# Antibody variants against a Nannocystis quinol monooxygenase

This site on the quinol monooxygenase from Nannocystis poses a problem of mixed chemistry. Acidic and basic side chains lie among alanines, a proline and a leucine, so a binder must accommodate charges of both signs while covering small nonpolar patches. All structures and binding outcomes here are computed predictions, not measurements.

Target sequence: MAIRQVITFRVQRGAAQAFIDGFGPIIDKVRGEDGCEQYELFVGHSDPDLLVMLERWRDVAAMQGALAKHYKGPDDPSVAFFRLVEGPPTRERYEV

Starting antibody Fv: VH: QVQLVQSGAEVKKPGASVKVSCKASGYTSTDAYNNWVRQAPGQGLEWMGDIRLNTGTTQYDKKFQGRVTMTRDTSISTAYMELSRLRSDDTAVYYCARLFYDKSKKRLKIVWGQGTTVTVSS VL: DIQMTQSPSFLSASVGDRVTITCRASQGISDNLAWYQQKPEKAPKRLIYAAVFLSSGVPSRFSGSGSGTEFTLTISSLQPEDFATYYCQQFFGGTSTFGQGTKLEIK

Computed backbone of the complex, before any changes:
């Protein structure tokens, strides 16, 4: 069953481009994974410190496998850019 | 490489207004925040507010709401802070500070102006 | 309003000492904290942003830690140029406040 996921980030003031640049390598790797149909980061039109990740996956298993492979623990340098997020991101998941 | 140059010292009487300018050179980023911070003699740092240069959107500390106006002119890379209805306890050094992302170095940077002394006396 | 309380307000130390300065927020601010150094009659210089990231050109003897409400700036081996006043600053929720400052003096 196909899954759409929407994740909203609020980043620290002025940190949007730093967040985008830090996220880029992971986004590129995840897009190459089997079952990844969409994995794109967008900047808010009205609020440039608001960013939205739009995801689409063939199924939950493909999503979990791809994300587990490329997301390391919170202290790993490859995900240090998440410290630029002001508060916890929100996540909404939908069946498609 | 980015430098901020502020306007010169000002002496004002109570009730007047002051407008301090902050001009950037070497700056190419389109997305930055210009902060204003003041420091009274012998005192700590006090954040007054900021302006996002792309949009002109402002945030002010509650203490200055109603007396401070922050503006910018992106065509000359200059930000402004105007403080009205001055009183003697507004005597301070006023700093601008610009927060921006250096894409070539992939680092968040902040650059400070040299400060502008505003003296309010009768 | 989010209040930032630094401790200690004054600190006397010798070259080579390990120095720790703390900053406490009146409510949770996640990682939205910066540390500044200021010398007399100079503009502040940012040392740390996002609680832990070292600013460009800042020596590795400086480090930041903490999240939420309690934060620490550490100088692992104090140098002569480190005698200054140190401030924390929060940027949570669109507005900002500084701590009252910590003056670090030579013993």
């Amino acid at each position: 069953m196909a899954i759409r996921q929407v994740i909203t980030f609020r980043v620290q003031r002025g940190a949007a481009q730093a967040f985008i640049d830090g996220f880029g390598p992971i986004i590129d790797k995840v897009r190459g994974e089997d079952g990844c149909e969409q994995y794109e980061l967008f900047v808010g039109h009205s609020d440039p410190d608001l960013l939205v990740m739009l995801e689409r996956w063939r199924d939950v298993a493909a999503m979990q496998g791809a994300l587990a492979k490329h997301y390391k623990g919170p202290d790993d340098p490859s995900v240090a850019f998440f410290r630029l997020v002001e508060g916890p991101p929100t996540r909404e998941r939908y069946e498609v | 490489q980015v430098q901020l140059v502020q306007s010169g010292a000002e002496v004002k009487k109570p009730g007047a207004s002051v407008k301090v300018s902050c001009k950037a050179s070497g700056y190419t980023s389109t997305d930055a925040y210009n902060n204003w911070v003041r420091q009274a003699p012998g005192q700590g740092l006090e954040w007054m507010g900021d302006i996002r240069l792309n949009t002109g959107t402002t945030q002010y500390d509650k203490k200055f709401q109603g007396r401070v106006t922050m503006t910018r002119d992106t065509s000359i890379s200059t930000a402004y802070m105007e403080l009205s209805r001055l009183r003697s306890d507004d005597t301070a050094v006023y700093y601008c500070a610009r927060l921006f992302y250096d894409k070539s170095k992939k680092r968040l940077k902040i650059v400070w102006g040299q400060g502008t002394t505003v003296t309010v006396s009768s | 309003d989010i209040q930032m309380t630094q401790s200690p307000s004054f600190l006397s130390a010798s070259v080579g000492d390990r120095v720790t300065i703390t900053c406490r927020a009146s409510q949770g601010i996640s990682d939205n904290l910066a540390w500044y150094q200021q010398k007399p009659e100079k503009a502040p210089k940012r040392l740390i942003y996002a609680a832990v990231f070292l600013s460009s050109g800042v020596p590795s003897r400086f480090s930041g830690s903490g999240s939420g409400t309690e934060f620490t700036l550490t100088i692992s081996s104090l140098q002569p140029e480190d005698f200054a006043t140190y401030y924390c600053q929060q940027f949570f929720g669109g507005t900002s406040t500084f701590g009252q400052g910590t003056k670090l003096e030579i013993k």

Numbering is sequential along each chain. At the start, heavy-chain Tyr101, Lys103 and Leu108 meet the target helix carrying Ala15 to Asp21, while heavy-chain Tyr33, Asp50 and Arg52 meet the target loops around Arg13 and Asp49. The light chain covers target Gln12 and residues between Ala80 and Glu86. Each design is built from and compared with the reference, the best design so far.

## 1. Heavy-chain Asp50, Arg52 and Tyr101

Changing heavy-chain Asp50 to Asn, Arg52 to Lys and Tyr101 to Phe makes binding less likely, by the model. In the reference, Asp50 and Arg52 form salt bridges with target Arg13 and Asp49, respectively, and Tyr101 hydrogen-bonds to target Asp21. The variant cannot be placed reliably. Weaker polar pairing is a plausible cause, but no edit is isolated.

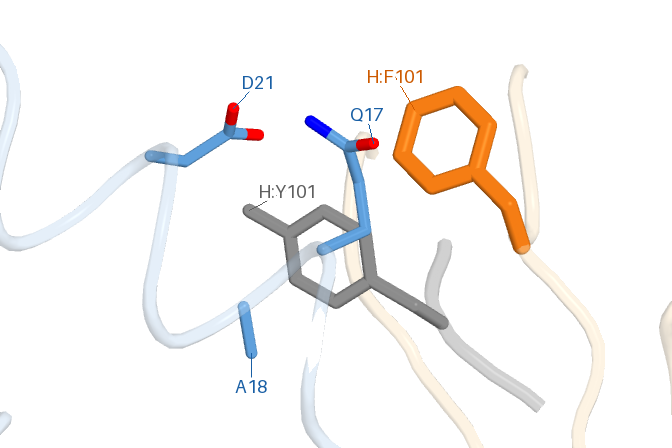
Heavy-chain Tyr101 to Phe, overlaid on the reference pose near target Gln17, Ala18 and Asp21, with the old side chain gray, the new one orange and target residues blue. The close-ups each come from a single predicted structure, whose polar contacts are dashed; some don't hold up in repeat predictions, and the text doesn't count them.

## 2. Light-chain Phe53

With light-chain Phe53 to Leu, the modelled likelihood of binding is about the same. The CDR-L2 ring rests against target Ala80, Arg83 and Leu84, which leucine only grazes. Light-chain Ala50 gains contact with target Arg83, perhaps compensating. The starting design remains the reference.

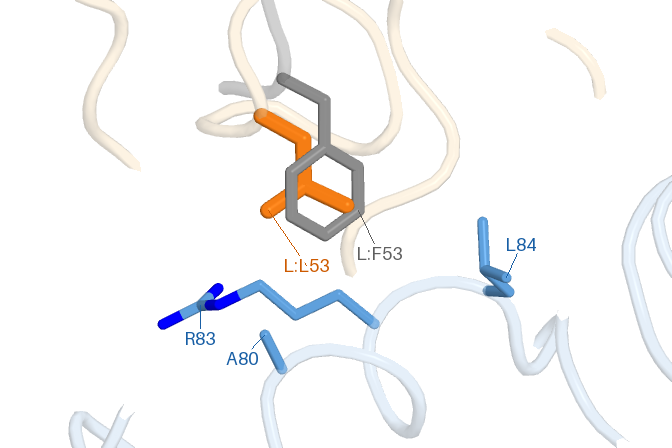
Light-chain Phe53 to Leu beside target Ala80, Arg83 and Leu84.

## 3. Light-chain Asp31, Phe91 and Phe92

Light-chain Asp31 to Tyr, Phe91 to Ser and Phe92 to Tyr give a design that the model finds more likely to bind. Position 31 trades a salt bridge with target Arg83 for packing against it, while light-chain Phe53 loses its contact with that arginine. Position 91 stays marginal to the interface, and position 92 still lies against target Glu86. An aromatic face can suit arginine's flat charged group, but credit belongs to the edits as a set. All three enter the reference.

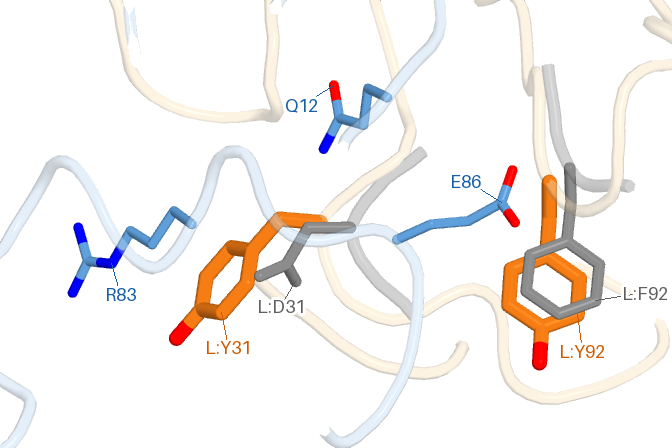
Light-chain Asp31 to Tyr and Phe92 to Tyr, with target Gln12, Arg83 and Glu86.

## 4. Heavy-chain Tyr101

Heavy-chain Tyr101 to Lys leaves the antibody far less likely to bind, by the model. The CDR-H3 tyrosine lies across target Gln17, Ala18 and Asp21 and hydrogen-bonds to the aspartate. With lysine, no dependable binding geometry emerges. A flexible cation could pair with that aspartate in principle, yet apparently cannot replace the broad ring and its hydroxyl.

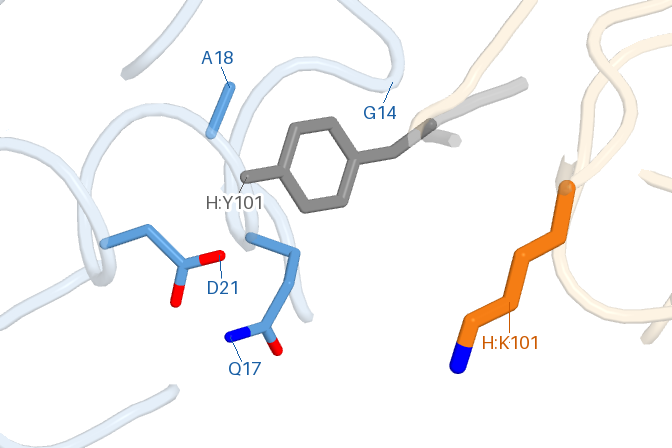
Heavy-chain Tyr101 to Lys, overlaid on the reference pose, with target Gly14, Gln17, Ala18 and Asp21.

## 5. Heavy-chain Arg107

Editing heavy-chain Arg107 to Glu raises the predicted likelihood of binding. Neither residue at this CDR-H3 position keeps a consistent contact with the target. Elsewhere, light-chain Asn32 gains a hydrogen bond to target Glu86 while losing those to target Gln12 and the Glu86 backbone, and heavy-chain Tyr33 loses its bond to target Asp49. These shifts do not clearly explain the gain. Glu107 is carried forward.

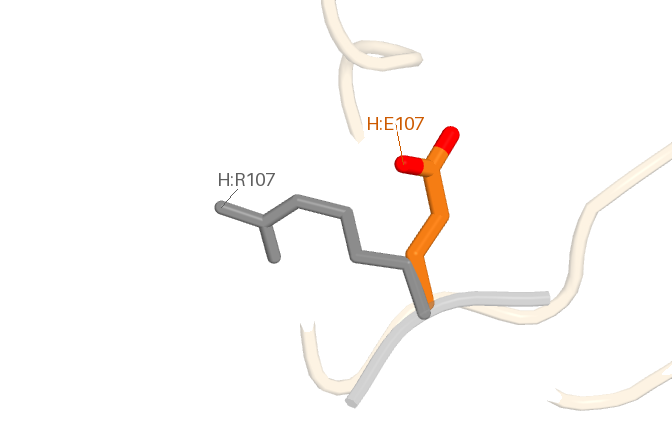
Heavy-chain Arg107 to Glu, with no target residue near enough to draw.

## 6. Heavy-chain Asp50, light-chain Asn32 and Gly94

This design combines heavy-chain Asp50 to Trp with light-chain Asn32 to Tyr and Gly94 to Gln, and the model rates it far less likely to bind. In the reference, Asp50 pairs with target Arg13, Gly94 skims that arginine, and Asn32 meets target Gln12 and Glu86. The variant's placement is uncertain. Every edit adds bulk and one removes a charge partner, so crowding and lost pairing may both contribute.

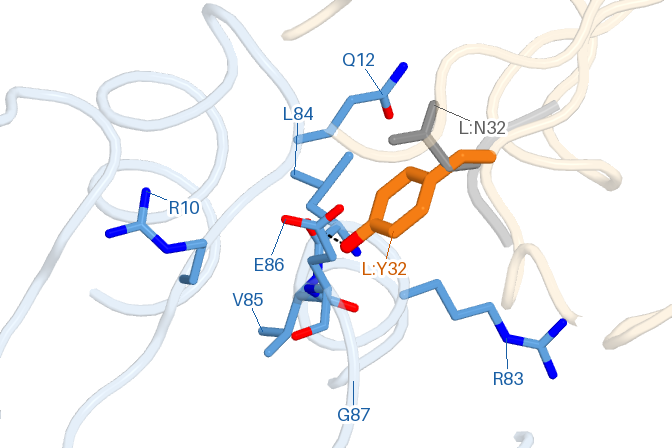
Light-chain Asn32 to Tyr among target residues including Gln12, Arg83 and Glu86.

## 7. Light-chain Tyr31, Ala50 and Gly94

After light-chain Tyr31 to Asn, Ala50 to Gln and Gly94 to Leu, binding is far less likely in the model. Tyrosine's packing against target Arg83 gives way to hydrogen bonds from Asn31 and Gln50 to that residue's backbone. Both also contact target Gln12, while Leu94 stays peripheral.

Across the interface, heavy-chain Lys103 loses its salt bridge to target Asp21, heavy-chain Tyr101 loses its packing there, and light-chain Phe53 loses its packing against target Ala80. The new hydrogen bonds seem not to repay these losses.

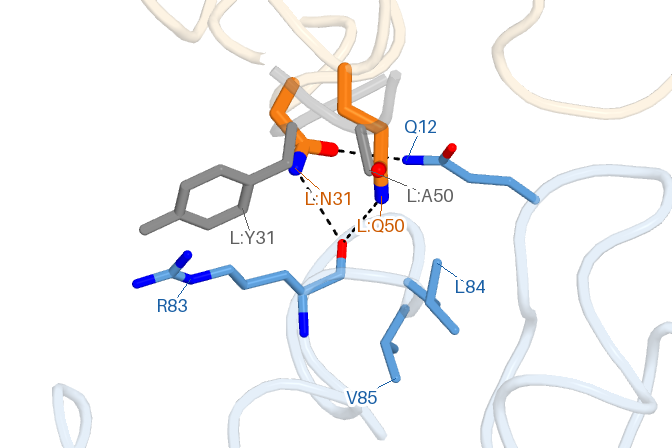
Light-chain Ala50 to Gln and Tyr31 to Asn, with target Gln12, Arg83, Leu84 and Val85.

## 8. Heavy-chain Arg52

Heavy-chain Arg52 to Leu leaves the predicted chance of binding essentially level. In the current reference, this CDR-H2 arginine leans on target Pro48 without its original salt bridge. Leucine keeps the proline contact, and heavy-chain Tyr33 regains its hydrogen bond to target Asp49. Nonpolar contact appears sufficient here, though the edit is not kept.

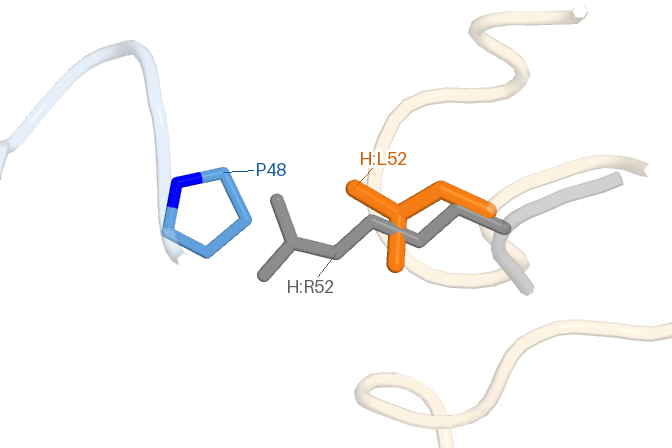
Heavy-chain Arg52 to Leu next to target Pro48.

## 9. Heavy-chain Tyr101

With heavy-chain Tyr101 to Arg, the model judges the design far less likely to bind. Tyrosine's fit against target Gln17, Ala18 and Asp21 has no trustworthy counterpart in the variant. Arginine offers a flat group and hydrogen-bond donors but fares as lysine does, suggesting that opposite charge alone does not satisfy this helix.

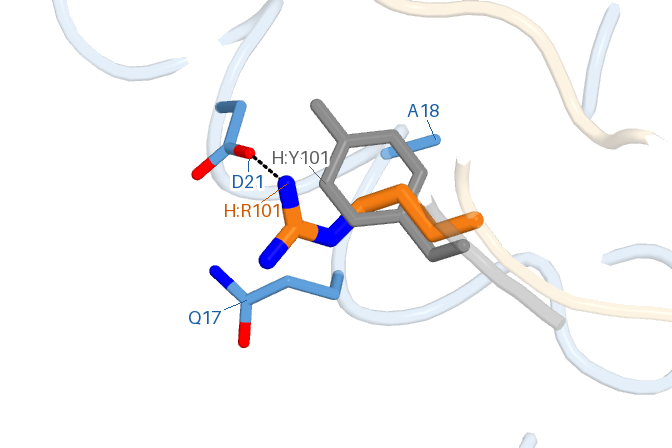
Heavy-chain Tyr101 to Arg beside target Gln17, Ala18 and Asp21.

## 10. Light-chain Phe53

Light-chain Phe53 to Leu, now made in the updated reference, gives a design about as likely to bind, by the model. Phenylalanine contacts target Ala80 and Leu84, whereas leucine just brushes Ala80. Light-chain Ala50 again settles against target Arg83. The ring seems replaceable in both backgrounds, and the reference is unchanged.

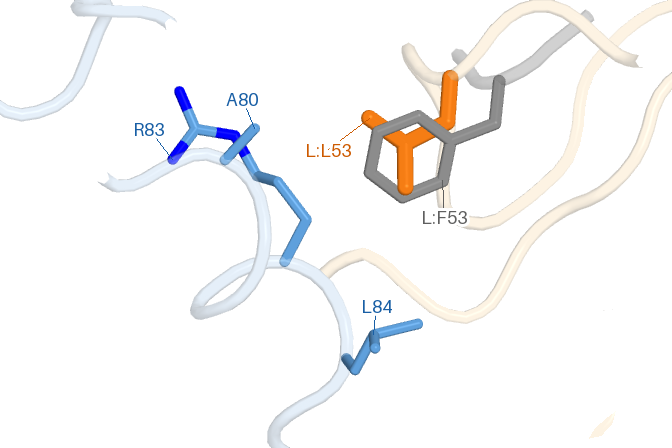
Light-chain Phe53 to Leu, with target Ala80, Arg83 and Leu84.

## 11. Light-chain Asn32

Changing light-chain Asn32 to Val makes binding neither more nor less likely in the model. The CDR-L1 asparagine sits against target Gln12 and hydrogen-bonds to target Glu86. Valine contacts both without that bond, so its compact nonpolar surface may offset the loss. The reference keeps Asn32.

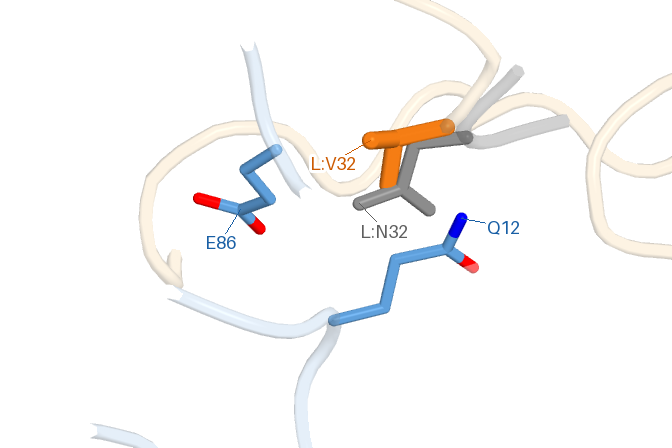
Light-chain Asn32 to Val near target Gln12 and Glu86.

## 12. Light-chain Tyr92

Light-chain Tyr92 to Lys has little effect on the computed likelihood of binding. The CDR-L3 ring lies against target Glu86, which lysine scarcely reaches. No salt bridge appears despite the opposite charges, and the edit is set aside.

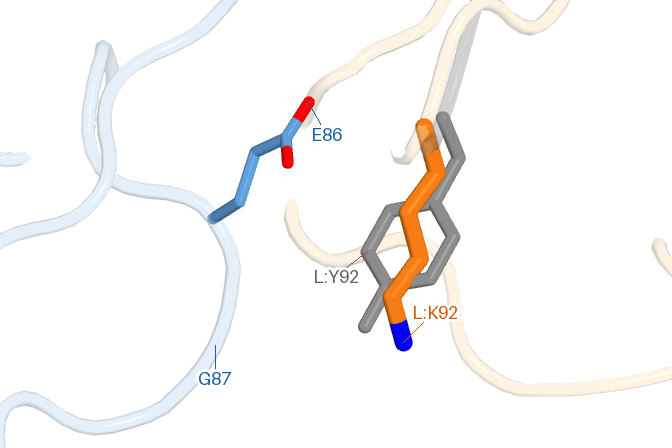
Light-chain Tyr92 to Lys beside target Glu86 and Gly87.

## 13. Light-chain Asn32

With light-chain Asn32 to Ser, the antibody is more likely to bind, by the model. Serine preserves both the contact with target Gln12 and the hydrogen bond to target Glu86, and heavy-chain Asp50 adds packing against target Arg13. A shorter donor may fit this spot more easily than asparagine while supplying the bond that valine cannot. This design becomes the reference.

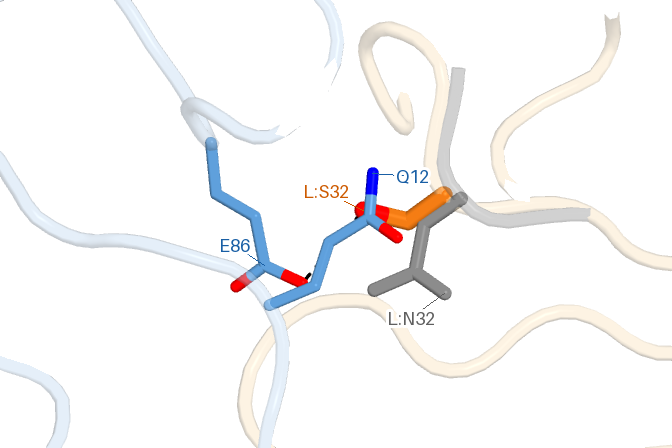
Light-chain Asn32 to Ser near target Gln12 and Glu86.

## 14. Light-chain Tyr31

Editing light-chain Tyr31 to Phe leaves predicted binding about as likely as before. Either ring rests on target Arg83, although the hydrogen bond from this position's backbone to target Gln12 disappears. The hydroxyl seems to contribute little. Tyr31 stays.

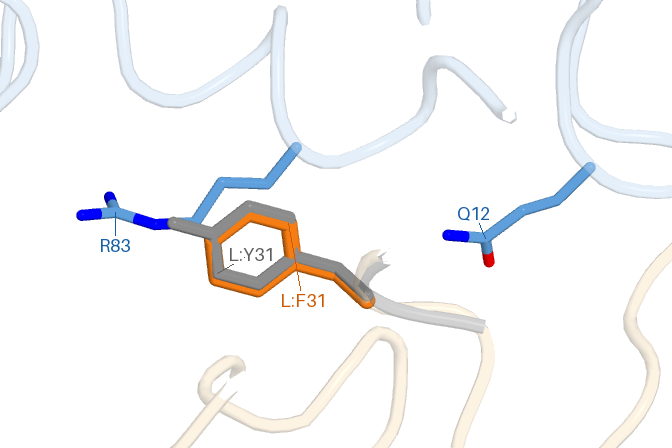
Light-chain Tyr31 to Phe, with target Gln12 and Arg83.

## 15. Heavy-chain Tyr101 and Leu108, light-chain Phe53

Heavy-chain Tyr101 to Glu and Leu108 to Ile, together with light-chain Phe53 to Val, make binding far less likely, according to the model. The original residues cover helical target surface around Asp21, Ala15 and Leu84, respectively, and the variant finds no convincing arrangement. Removing the tyrosine ring and bringing an acid toward target Asp21 may be responsible, but the other edits cannot be excluded.

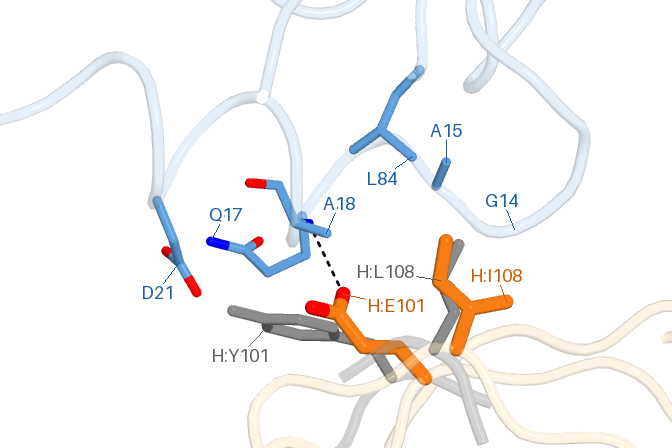
Heavy-chain Tyr101 to Glu and Leu108 to Ile, with target residues including Ala15, Gln17, Ala18 and Asp21.

## 16. Heavy-chain Leu108, light-chain Ser32 and Tyr92

Combining heavy-chain Leu108 to Asn with light-chain Ser32 to His and Tyr92 to His sharply lowers the modelled chance of binding. In the reference, Leu108 covers target Ala15, while Ser32 and Tyr92 engage target Glu86. The new contacts are too uncertain to read. Lost nonpolar cover or crowding at position 32 could matter, but neither is tested alone.

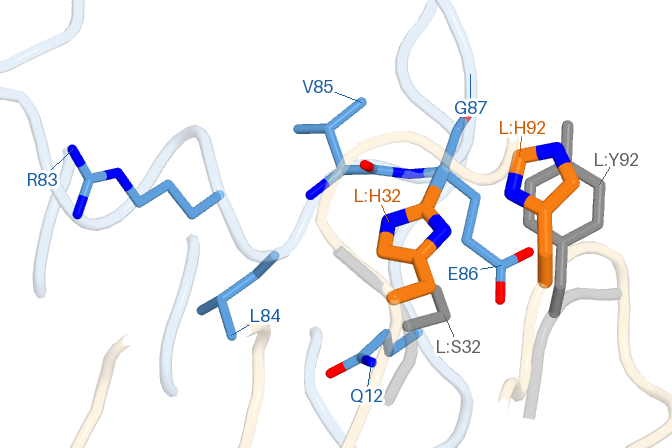
Light-chain Ser32 to His and Tyr92 to His, with target Gln12 and Arg83 through Gly87.

## 17. Light-chain Tyr92

Light-chain Tyr92 to Arg yields a design less likely to bind, by the model. Both side chains lie against target Glu86, so the contacts leave the decline unexplained. As with lysine, positive charge brings no predicted benefit, and tyrosine is retained.

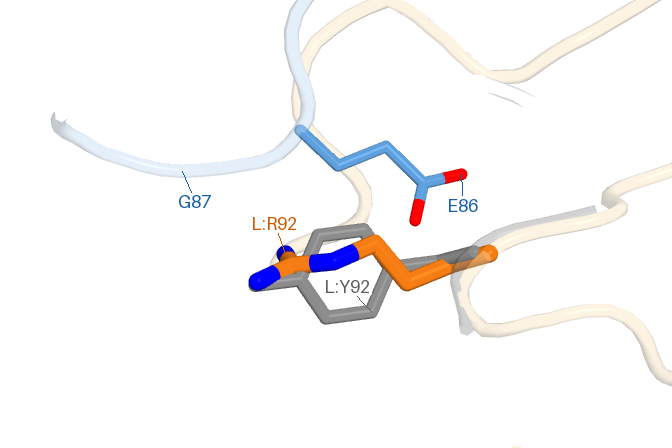
Light-chain Tyr92 to Arg beside target Glu86 and Gly87.

## The final design

Design 13 ranks best overall and is far more likely to bind than the start, by the model. It carries heavy-chain Arg107 to Glu and light-chain Asp31 to Tyr, Asn32 to Ser, Phe91 to Ser and Phe92 to Tyr. Its interface is predicted with confidence.

Final sequence: VH: QVQLVQSGAEVKKPGASVKVSCKASGYTSTDAYNNWVRQAPGQGLEWMGDIRLNTGTTQYDKKFQGRVTMTRDTSISTAYMELSRLRSDDTAVYYCARLFYDKSKKELKIVWGQGTTVTVSS VL: DIQMTQSPSFLSASVGDRVTITCRASQGISYSLAWYQQKPEKAPKRLIYAAVFLSSGVPSRFSGSGSGTEFTLTISSLQPEDFATYYCQQSYGGTSTFGQGTKLEIK

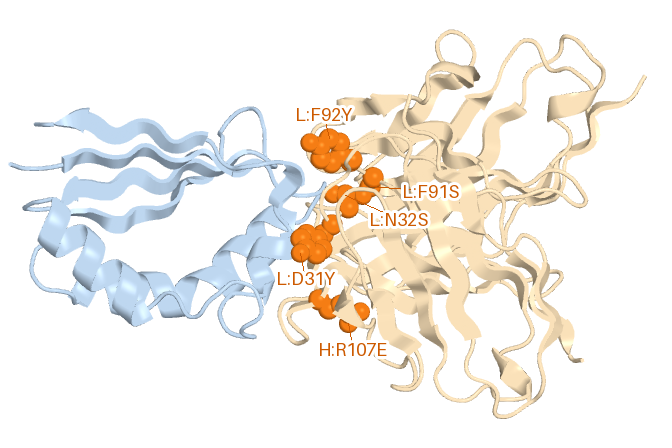
The final complex, with the target pale blue, the binder pale orange and side chains that differ from the start as orange spheres.

## What this target wants from a binder

On the heavy chain, the predictions favor Tyr101 lying across target Gln17, Ala18 and Asp21, supported by Lys103 pairing with that aspartate and nonpolar Leu108 covering target Ala15. Heavy-chain Tyr33, Gln59 and acidic Asp50 surround target Arg13. Of these positions, only 101 is tested alone. Heavy-chain position 107 favors Glu over Arg without a steady target contact.

On the light chain, the predictions favor a small hydrogen-bond donor at position 32, beside target Gln12 and Glu86. The best-ranked designs also have an aromatic ring at 31 against target Arg83 and tyrosine at 92 against target Glu86, although lysine is tolerated at 92. Light-chain position 53 and heavy-chain position 52 both accept leucine.

The predictions argue against Lys or Arg at heavy-chain 101 and Arg at light-chain 92, despite the nearby target acids. Combined edits more tentatively warn against bulk at light-chain 32, removing the acid at heavy-chain 50, and adding local hydrogen bonds at the expense of contact with target Asp21.